The target was a GIY-YIG nuclease family protein from Mycobacteriales, possibly a single domain of it.

Target sequence: MSHTIIKPTRDEDFYVVYSSVVDAPIRCGSRAELESTYEHAAADRFARADETGTSSKLGWFGWDEQSITVREGFRPDAYPANAWAAVVARTDLRKLCESVDSSGYWNPPEGIVTWEFFDEEDDRG

Starting nanobody, numbered sequentially along the chain: QVQLQESGGGLVQAGGSLRLSCAVSGILVSHAIMYWYRQAPGKQRELVAIITGFGDTYYADSAKGRFTISRDNTKNTVYLQMDNLKPEDTAVYYCNALNALREYWGQGTQVTVSS

In silico complex, binder last:
Amino acid sequence: MSHTIIKPTRDEDFYVVYSSVVDAPIRCGSRAELESTYEHAAADRFARADETGTSSKLGWFGWDEQSITVREGFRPDAYPANAWAAVVARTDLRKLCESVDSSGYWNPPEGIVTWEFFDEEDDRG
Amino acid sequence: QVQLQESGGGLVQAGGSLRLSCAVSGILVSHAIMYWYRQAPGKQRELVAIITGFGDTYYADSAKGRFTISRDNTKNTVYLQMDNLKPEDTAVYYCNALNALREYWGQGTQVTVSS
Repeated sequence: MSHTIIKPTRDEDFYVVYSSVVDAPIRCGSRAELESTYEHAAADRFARADETGTSSKLGWFGWDEQSITVREGFRPDAYPANAWAAVVARTDLRKLCESVDSSGYWNPPEGIVTWEFFDEEDDRG
Repeated sequence: QVQLQESGGGLVQAGGSLRLSCAVSGILVSHAIMYWYRQAPGKQRELVAIITGFGDTYYADSAKGRFTISRDNTKNTVYLQMDNLKPEDTAVYYCNALNALREYWGQGTQVTVSS
């Protein structure tokens, strides 16, 4: 299972650890906070994130990736019918992470989530 | 207060089966990402299985075809059914929960598979 450290914006000491298995942030914070709380917070990973926007050696979630899929973590009743995931602007990842409510769900400000839906069935039957 | 308590470990002969349980309080297993990890002596902790809030399951290669993760939302409990056990499955097995950005660990349960 692969975790990626994403740096949402170039000029902030704030990082998001993203899981591609669950398509969601699983940790976030300053570098110092993550070095104390996240098992895989190696210095070379932060160096790549600072340089390219991502700890991924394959470049996934680098600076050119402007939108991030977030599937897990919203309240069940927050998902529109037939929605499979939210899309959040890279630069809004901090707002998402800081929105966690007392019950442990994402509760972001209005306007930062765009829902994606399952494809409509083809007419082939 | 969130607590995860594993049970069901023990000594079993190779080829045998065990079912591990992780009883959870303080959060709902239906709204969290639930993991099983294991750690053998002198080795790094490794992922075994995941069940997501949506109910999708994922397995490490070493577990595929032999282990099954499941949950019972009414008992707020996650299970790991382990079949066809091998000596290399000997480890402490840990339940782990992620609720958005909050992570919780159980204390672990020992599984020992004799040859």

All structures and binding effects described here came from computation, not from measurement.

## Trial 1: F54E

Relative to the starting design, the first baseline, the substitution F54E was predicted to bind far worse. In the binder's CDR2, F54 had rested against target R71, E72 and Y79, and the variant could not be placed reliably. Glutamate probably gave up useful nonpolar surface while bringing a negative charge near target E72.

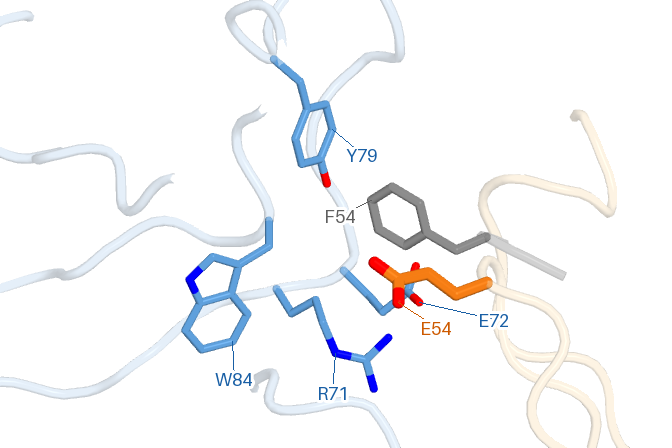
F54E beside target R71, E72, Y79 and W84, with the old side chain gray, the new one orange and target residues blue. These views use one predicted model apiece and draw its polar contacts as dashes; the text counts only contacts that most of the models share.

## Trial 2: N99H

One would have expected the N99H variant to bind much more tightly than the baseline. Like asparagine, this CDR3 histidine hydrogen-bonded to the target's S103 backbone and touched G104, so its own contacts did not explain the gain.

The pose shifted, however. Binder T52 reached target V22, and binder F54 gained a backbone hydrogen bond to target E72, although binder D56 came near that like-charged residue. Binder H31 and I33 lost contact with target P76 and E72, respectively. The new fit may have been better overall, and N99H joined the baseline.

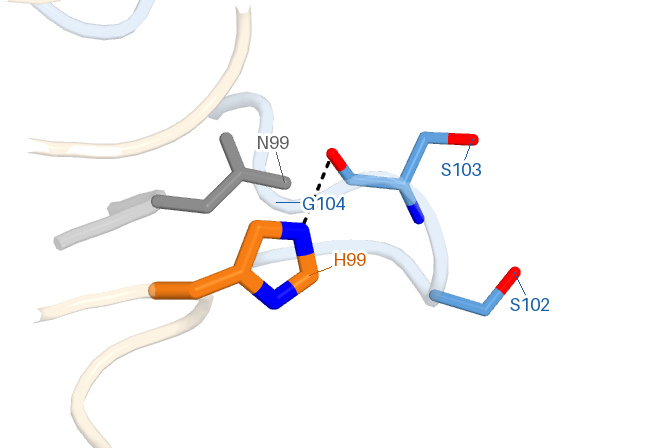
N99H beside target S102, S103 and G104.

## Trial 3: Y58V

Per the model, Y58V severely impaired recognition of the target. The CDR2 tyrosine had lain against target V21, and with valine no dependable pose emerged. A short, branched side chain probably could not replace the ring's reach and broad face.

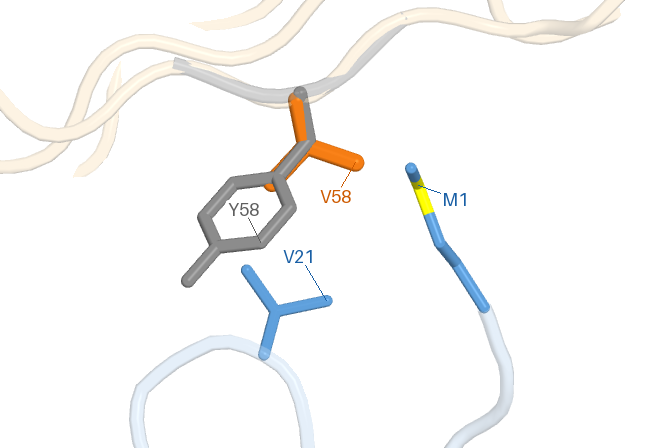
Y58V, laid onto the earlier design's pose, with target M1 and V21.

## Trial 4: L98H and L101R

The variant with L98H and L101R was predicted to show far weaker binding than the baseline, and its placement was uncertain. In CDR3, L98 had touched target I26, while L101 had nestled among target P25, I26, R27, C97, V100 and W106. Arginine plausibly suited that largely hydrophobic pocket poorly, especially beside the positive R27, but the two substitutions could not be separated.

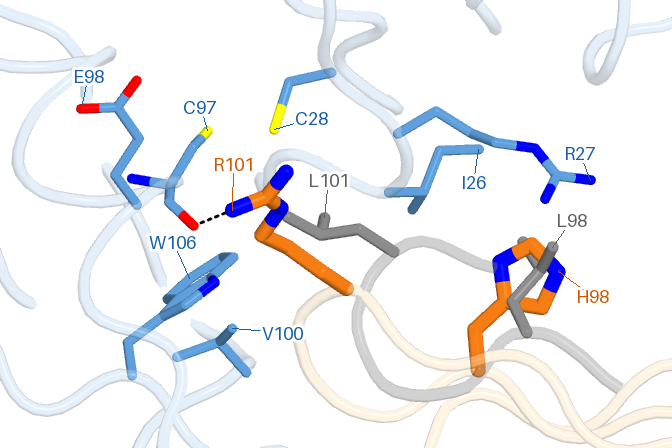
L98H and L101R with target I26, R27, C97, V100 and W106.

## Trial 5: I33L

The computed effect of I33L on binding, judged against the baseline, was a large reduction. I33, in CDR1, had contacted target V22, and the leucine variant found no convincing pose. Since the two residues are equally large and similarly hydrophobic, the position of the branch probably mattered, either for meeting V22 or for supporting the binder's loop.

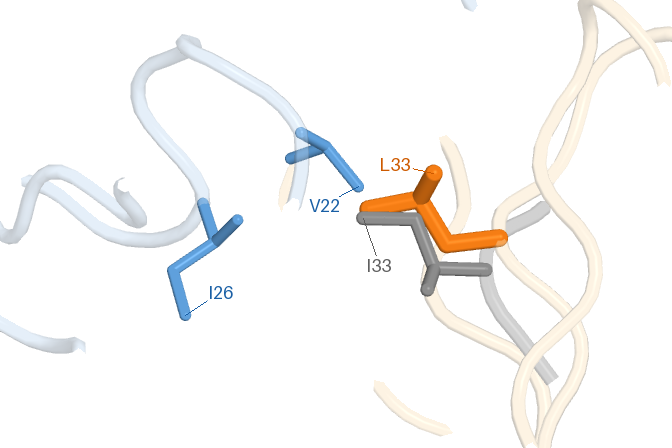
I33L beside target V22 and I26.

## Trial 6: G53V and Y58M

Relative to the baseline, G53V with Y58M was predicted to bind far worse. Binder G53 had made a backbone hydrogen bond to target E72, and binder Y58 had covered target V21. The model could not settle on a complex. Valine may have strained CDR2, or methionine may have been a poor stand-in for the ring.

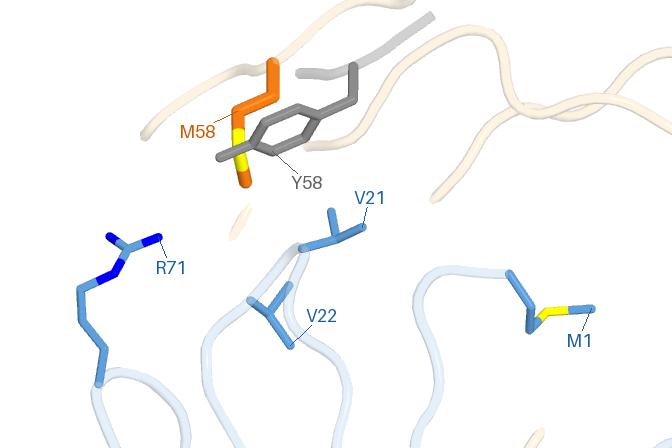
Y58M with target M1, V21, V22 and R71.

## Trial 7: L98N

One would have expected the L98N variant to bind more tightly than the baseline. Leucine had only leaned on target I26, whereas asparagine kept that contact and added a hydrogen bond to the I26 backbone. A hydrophobic strand residue still offers polar main-chain atoms, and engaging them probably explained the gain. L98N was carried forward.

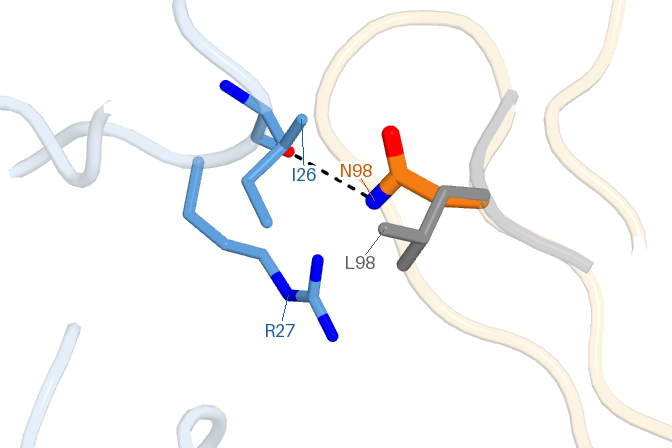
L98N beside target I26 and R27.

## Trial 8: E103D

Per the model, E103D left recognition of the target essentially intact. The shorter CDR3 acid kept the salt bridge to target R27 but no longer lay against that residue, and a salt bridge from binder framework R45 to target E39 disappeared. Keeping the charge pair with R27 apparently sufficed. The baseline retained E103.

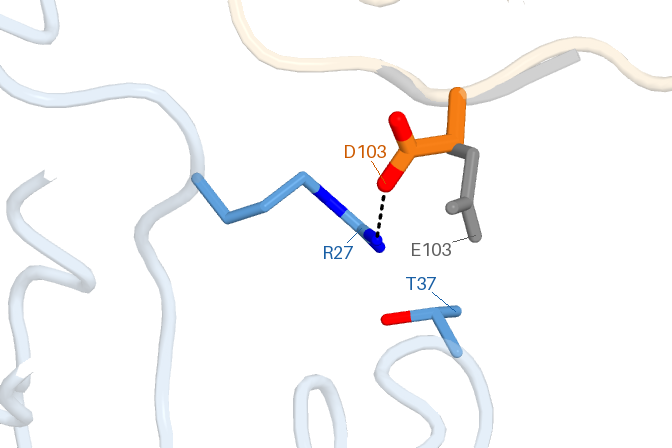
E103D with target R27 and T37.

## Trial 9: L101P

The L101P variant was predicted to show much weaker binding than the baseline. Leucine had filled the pocket around target I26, V100 and W106, and with proline no trustworthy pose was found. The short ring probably left the pocket underfilled and may also have distorted the CDR3 backbone.

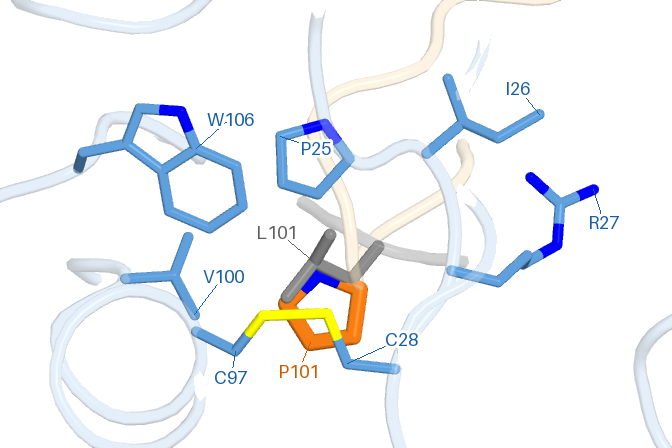
L101P among target P25, I26, R27, C97, V100 and W106.

## Trial 10: H31L

The modelled effect of H31L on binding was a reduction from the baseline. By this stage, the CDR1 histidine hydrogen-bonded to target Y105 and the target's S103 backbone. Leucine still touched Y105 but could form neither bond, and binder H99 lost its close packing with target S103 and G104. This target loop seemed to need a polar partner, so H31 stayed.

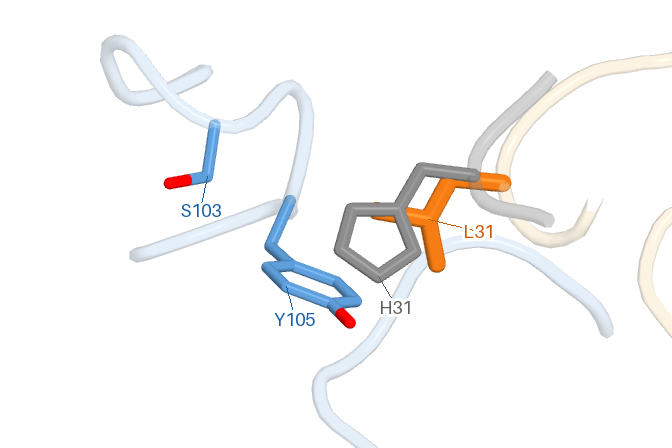
H31L beside target S103 and Y105.

## Trial 11: N98D and A100I

Relative to the baseline, N98D with A100I was predicted to bind far worse, with no reliable placement. Binder N98 had hydrogen-bonded to the target's I26 backbone, while binder A100 had only grazed target V100, D101 and G104. Aspartate lacks the amide's hydrogen-bond donor, and isoleucine may have crowded a tight spot. Either could have been responsible.

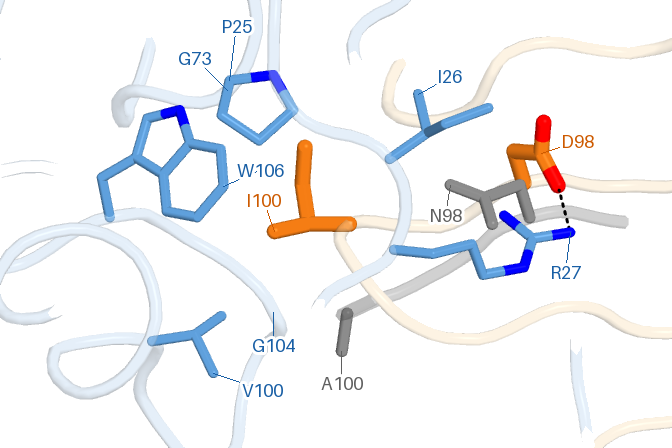
N98D and A100I with target I26, V100, G104 and W106.

## Trial 12: G53Q and F54L

One would have expected the variant with G53Q and F54L to bind more tightly than the baseline. Binder Q53 kept glycine's backbone hydrogen bond to target E72 and added bonds to the backbones of target G73 and G104, bridging two loops. Binder L54 preserved phenylalanine's backbone bond to E72 and its contacts with target E72 and Y79, and also touched R71.

The new hydrogen bonds offered a plausible explanation, but neither substitution was tested alone. Both entered the baseline.

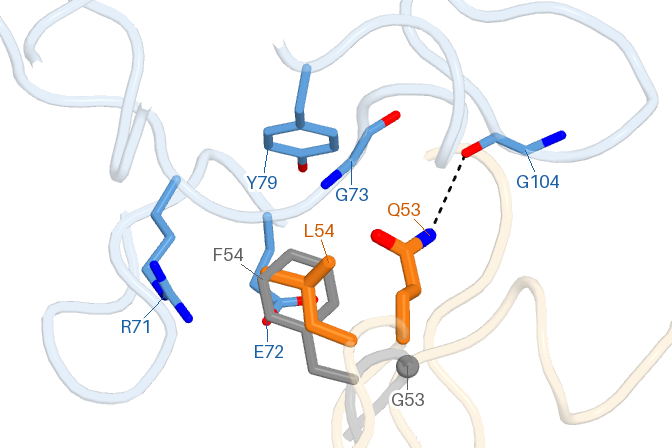
G53Q and F54L with target R71, E72, G73, Y79 and G104.

## Trial 13: H99N and L101I

Per the model, H99N with L101I greatly impaired recognition and left the pose unresolved. Binder H99 had engaged target S103 and G104, and binder L101 had occupied the hydrophobic pocket. Reversing the favorable change of trial 2 probably contributed, so the cost of isoleucine's different branching remained unknown.

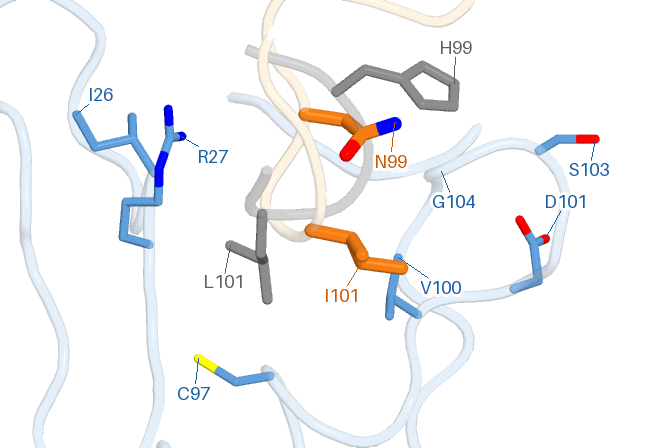
H99N and L101I with target I26, C97, V100, S103 and G104.

## Trial 14: H31F

The H31F variant was predicted to show far weaker binding than the baseline. Phenylalanine remained against target S103 and Y105 but lacked histidine's hydrogen bonds to both, and binder Q53 lost its bond to the target's G104 backbone. Together with H31L, this suggested that histidine's ring nitrogens mattered more than its aromatic character.

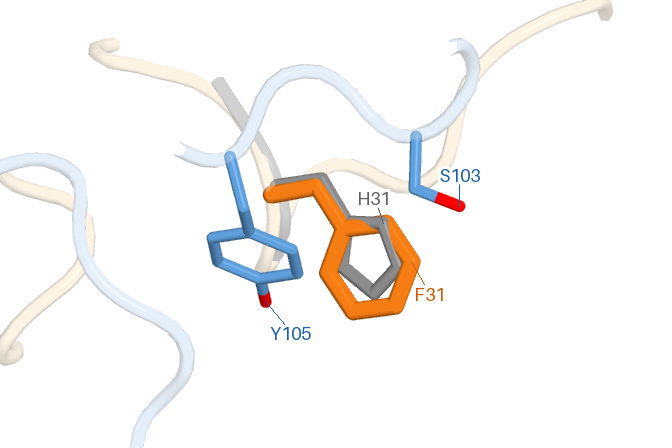
H31F beside target S103 and Y105.

## Trial 15: H31F and L54F

The computed effect of H31F with L54F on binding was a large reduction from the baseline. Binder F31 touched only target Y105, without hydrogen bonds. Binder F54 kept leucine's contacts with target R71, E72 and Y79 but lost the backbone bond to E72. Binder Q53 also lost its bond to target G104, while binder H99 and L101 loosened from target S103 and V100, respectively. H31F alone had already been very costly, so this said little about L54F.

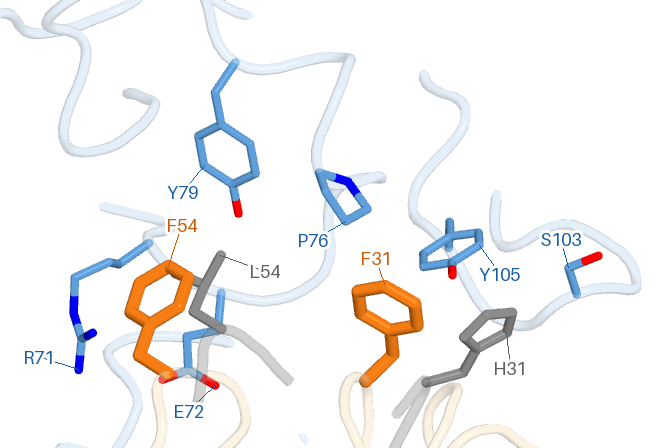
H31F and L54F with target R71, E72, Y79, S103 and Y105.

## Trial 16: R102G

Relative to the baseline, R102G was predicted to bind far worse, and no credible complex emerged. The CDR3 arginine had only brushed target I26 and R27, so its contacts did not account for the loss. Glycine may have made the loop too flexible to hold the neighboring L101 in place.

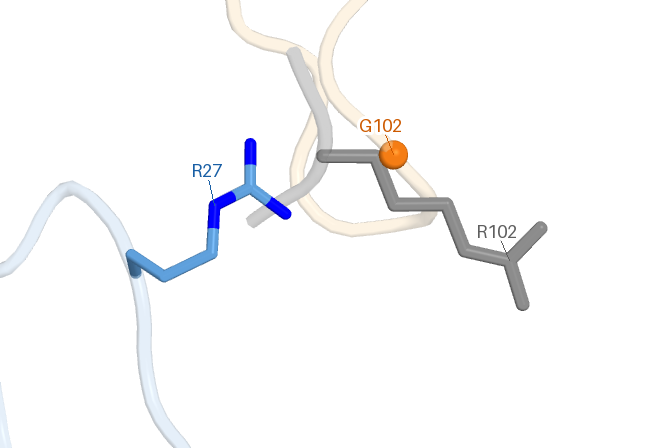
R102G beside target R27.

## Trial 17: L101A

One would have expected the L101A variant to bind much more weakly than the baseline. Leucine had spanned the pocket from target I26 to W106, and the alanine variant could not be positioned with confidence. Alanine lacks proline's backbone constraints, so this result pointed more directly to a need for hydrophobic bulk.

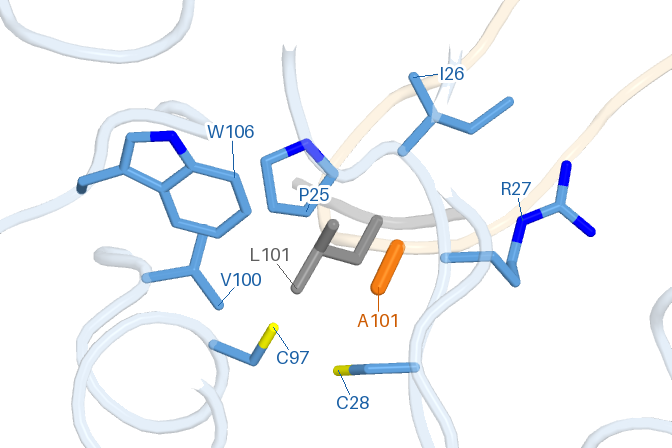
L101A among target P25, I26, R27, C97, V100 and W106.

## Trial 18: N98L

Per the model, N98L impaired recognition of the target. The restored leucine still touched target I26 but lost the hydrogen bond to its backbone. This mirrored trial 7 and supported the inference that the bond was what made asparagine useful.

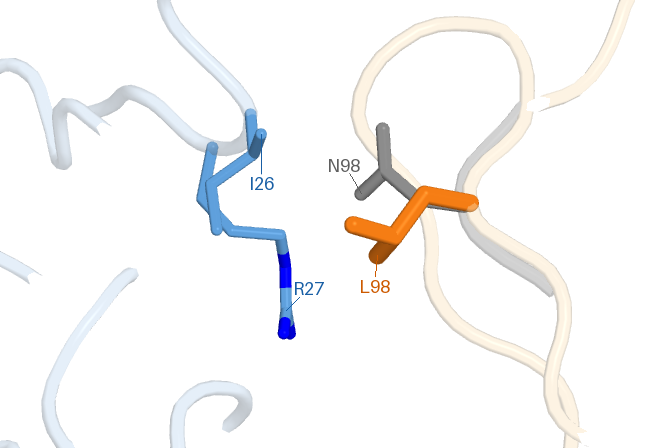
N98L beside target I26 and R27.

## Trial 19: Y58I and L101Y

The variant with Y58I and L101Y was predicted to show far weaker binding than the baseline. Binder I58 still met target V21. Binder Y101 stayed in the pocket, losing target P25, reaching C28, and hydrogen-bonding to W106 and the C97 backbone.

Elsewhere, binder Q53 gained contact with target E72, but binder H31 lost its hydrogen bond to target Y105, and binder T52 lost both its V22 contact and its E72 bond. The larger tyrosine may have displaced the binder, although losing the ring at position 58 could also have been responsible.

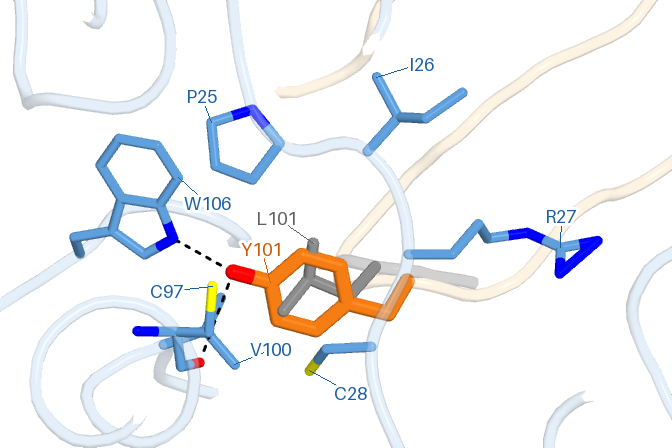
L101Y among target I26, R27, C28, C97, V100 and W106.

## The best design

The best design came from trial 12 and carried G53Q, F54L, L98N and N99H. It was predicted to bind far better than the starting nanobody, with a confidently modelled interface.

Final sequence: QVQLQESGGGLVQAGGSLRLSCAVSGILVSHAIMYWYRQAPGKQRELVAIITQLGDTYYADSAKGRFTISRDNTKNTVYLQMDNLKPEDTAVYYCNANHALREYWGQGTQVTVSS

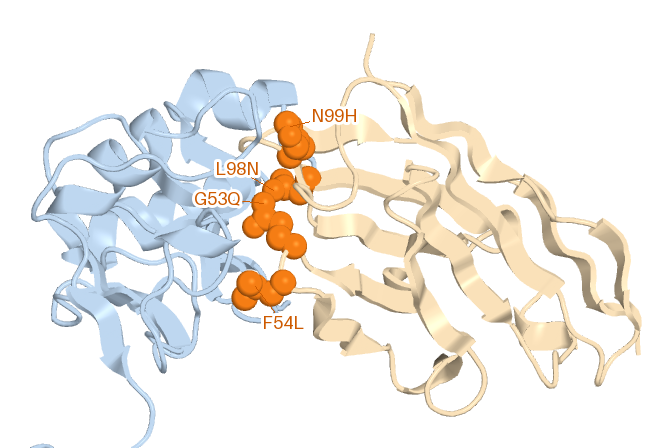
The whole final complex, with the target pale blue, the binder pale orange and the side chains that differ from the start as orange spheres.

## What the target wanted

The predictions favored a hydrophobic anchor surrounded by hydrogen bonds, many to the target's backbone. Leucine at binder position 101 suited the pocket formed by target P25, I26, R27, C97, V100 and W106. Binder I33 and Y58 were preferred against target V22 and V21, and a nonpolar residue at 54 suited the surface of target R71, E72 and Y79.

The favored polar partners were binder N98 for the target's I26 backbone, H31 and H99 for its S103–Y105 loop, and Q53, tested only together with L54, for its G73 and G104 backbones. Binder T52 hydrogen-bonded to target E72, binder D56 paired with target R71, and either acid at binder position 103 served target R27.

The predictions argued against alanine or proline at binder position 101, nonpolar residues at 31, leucine at 33 or 98, glutamate at 54, valine at 58 and glycine at 102. Larger or charged residues at 101 also fared poorly, though only in combination with other substitutions.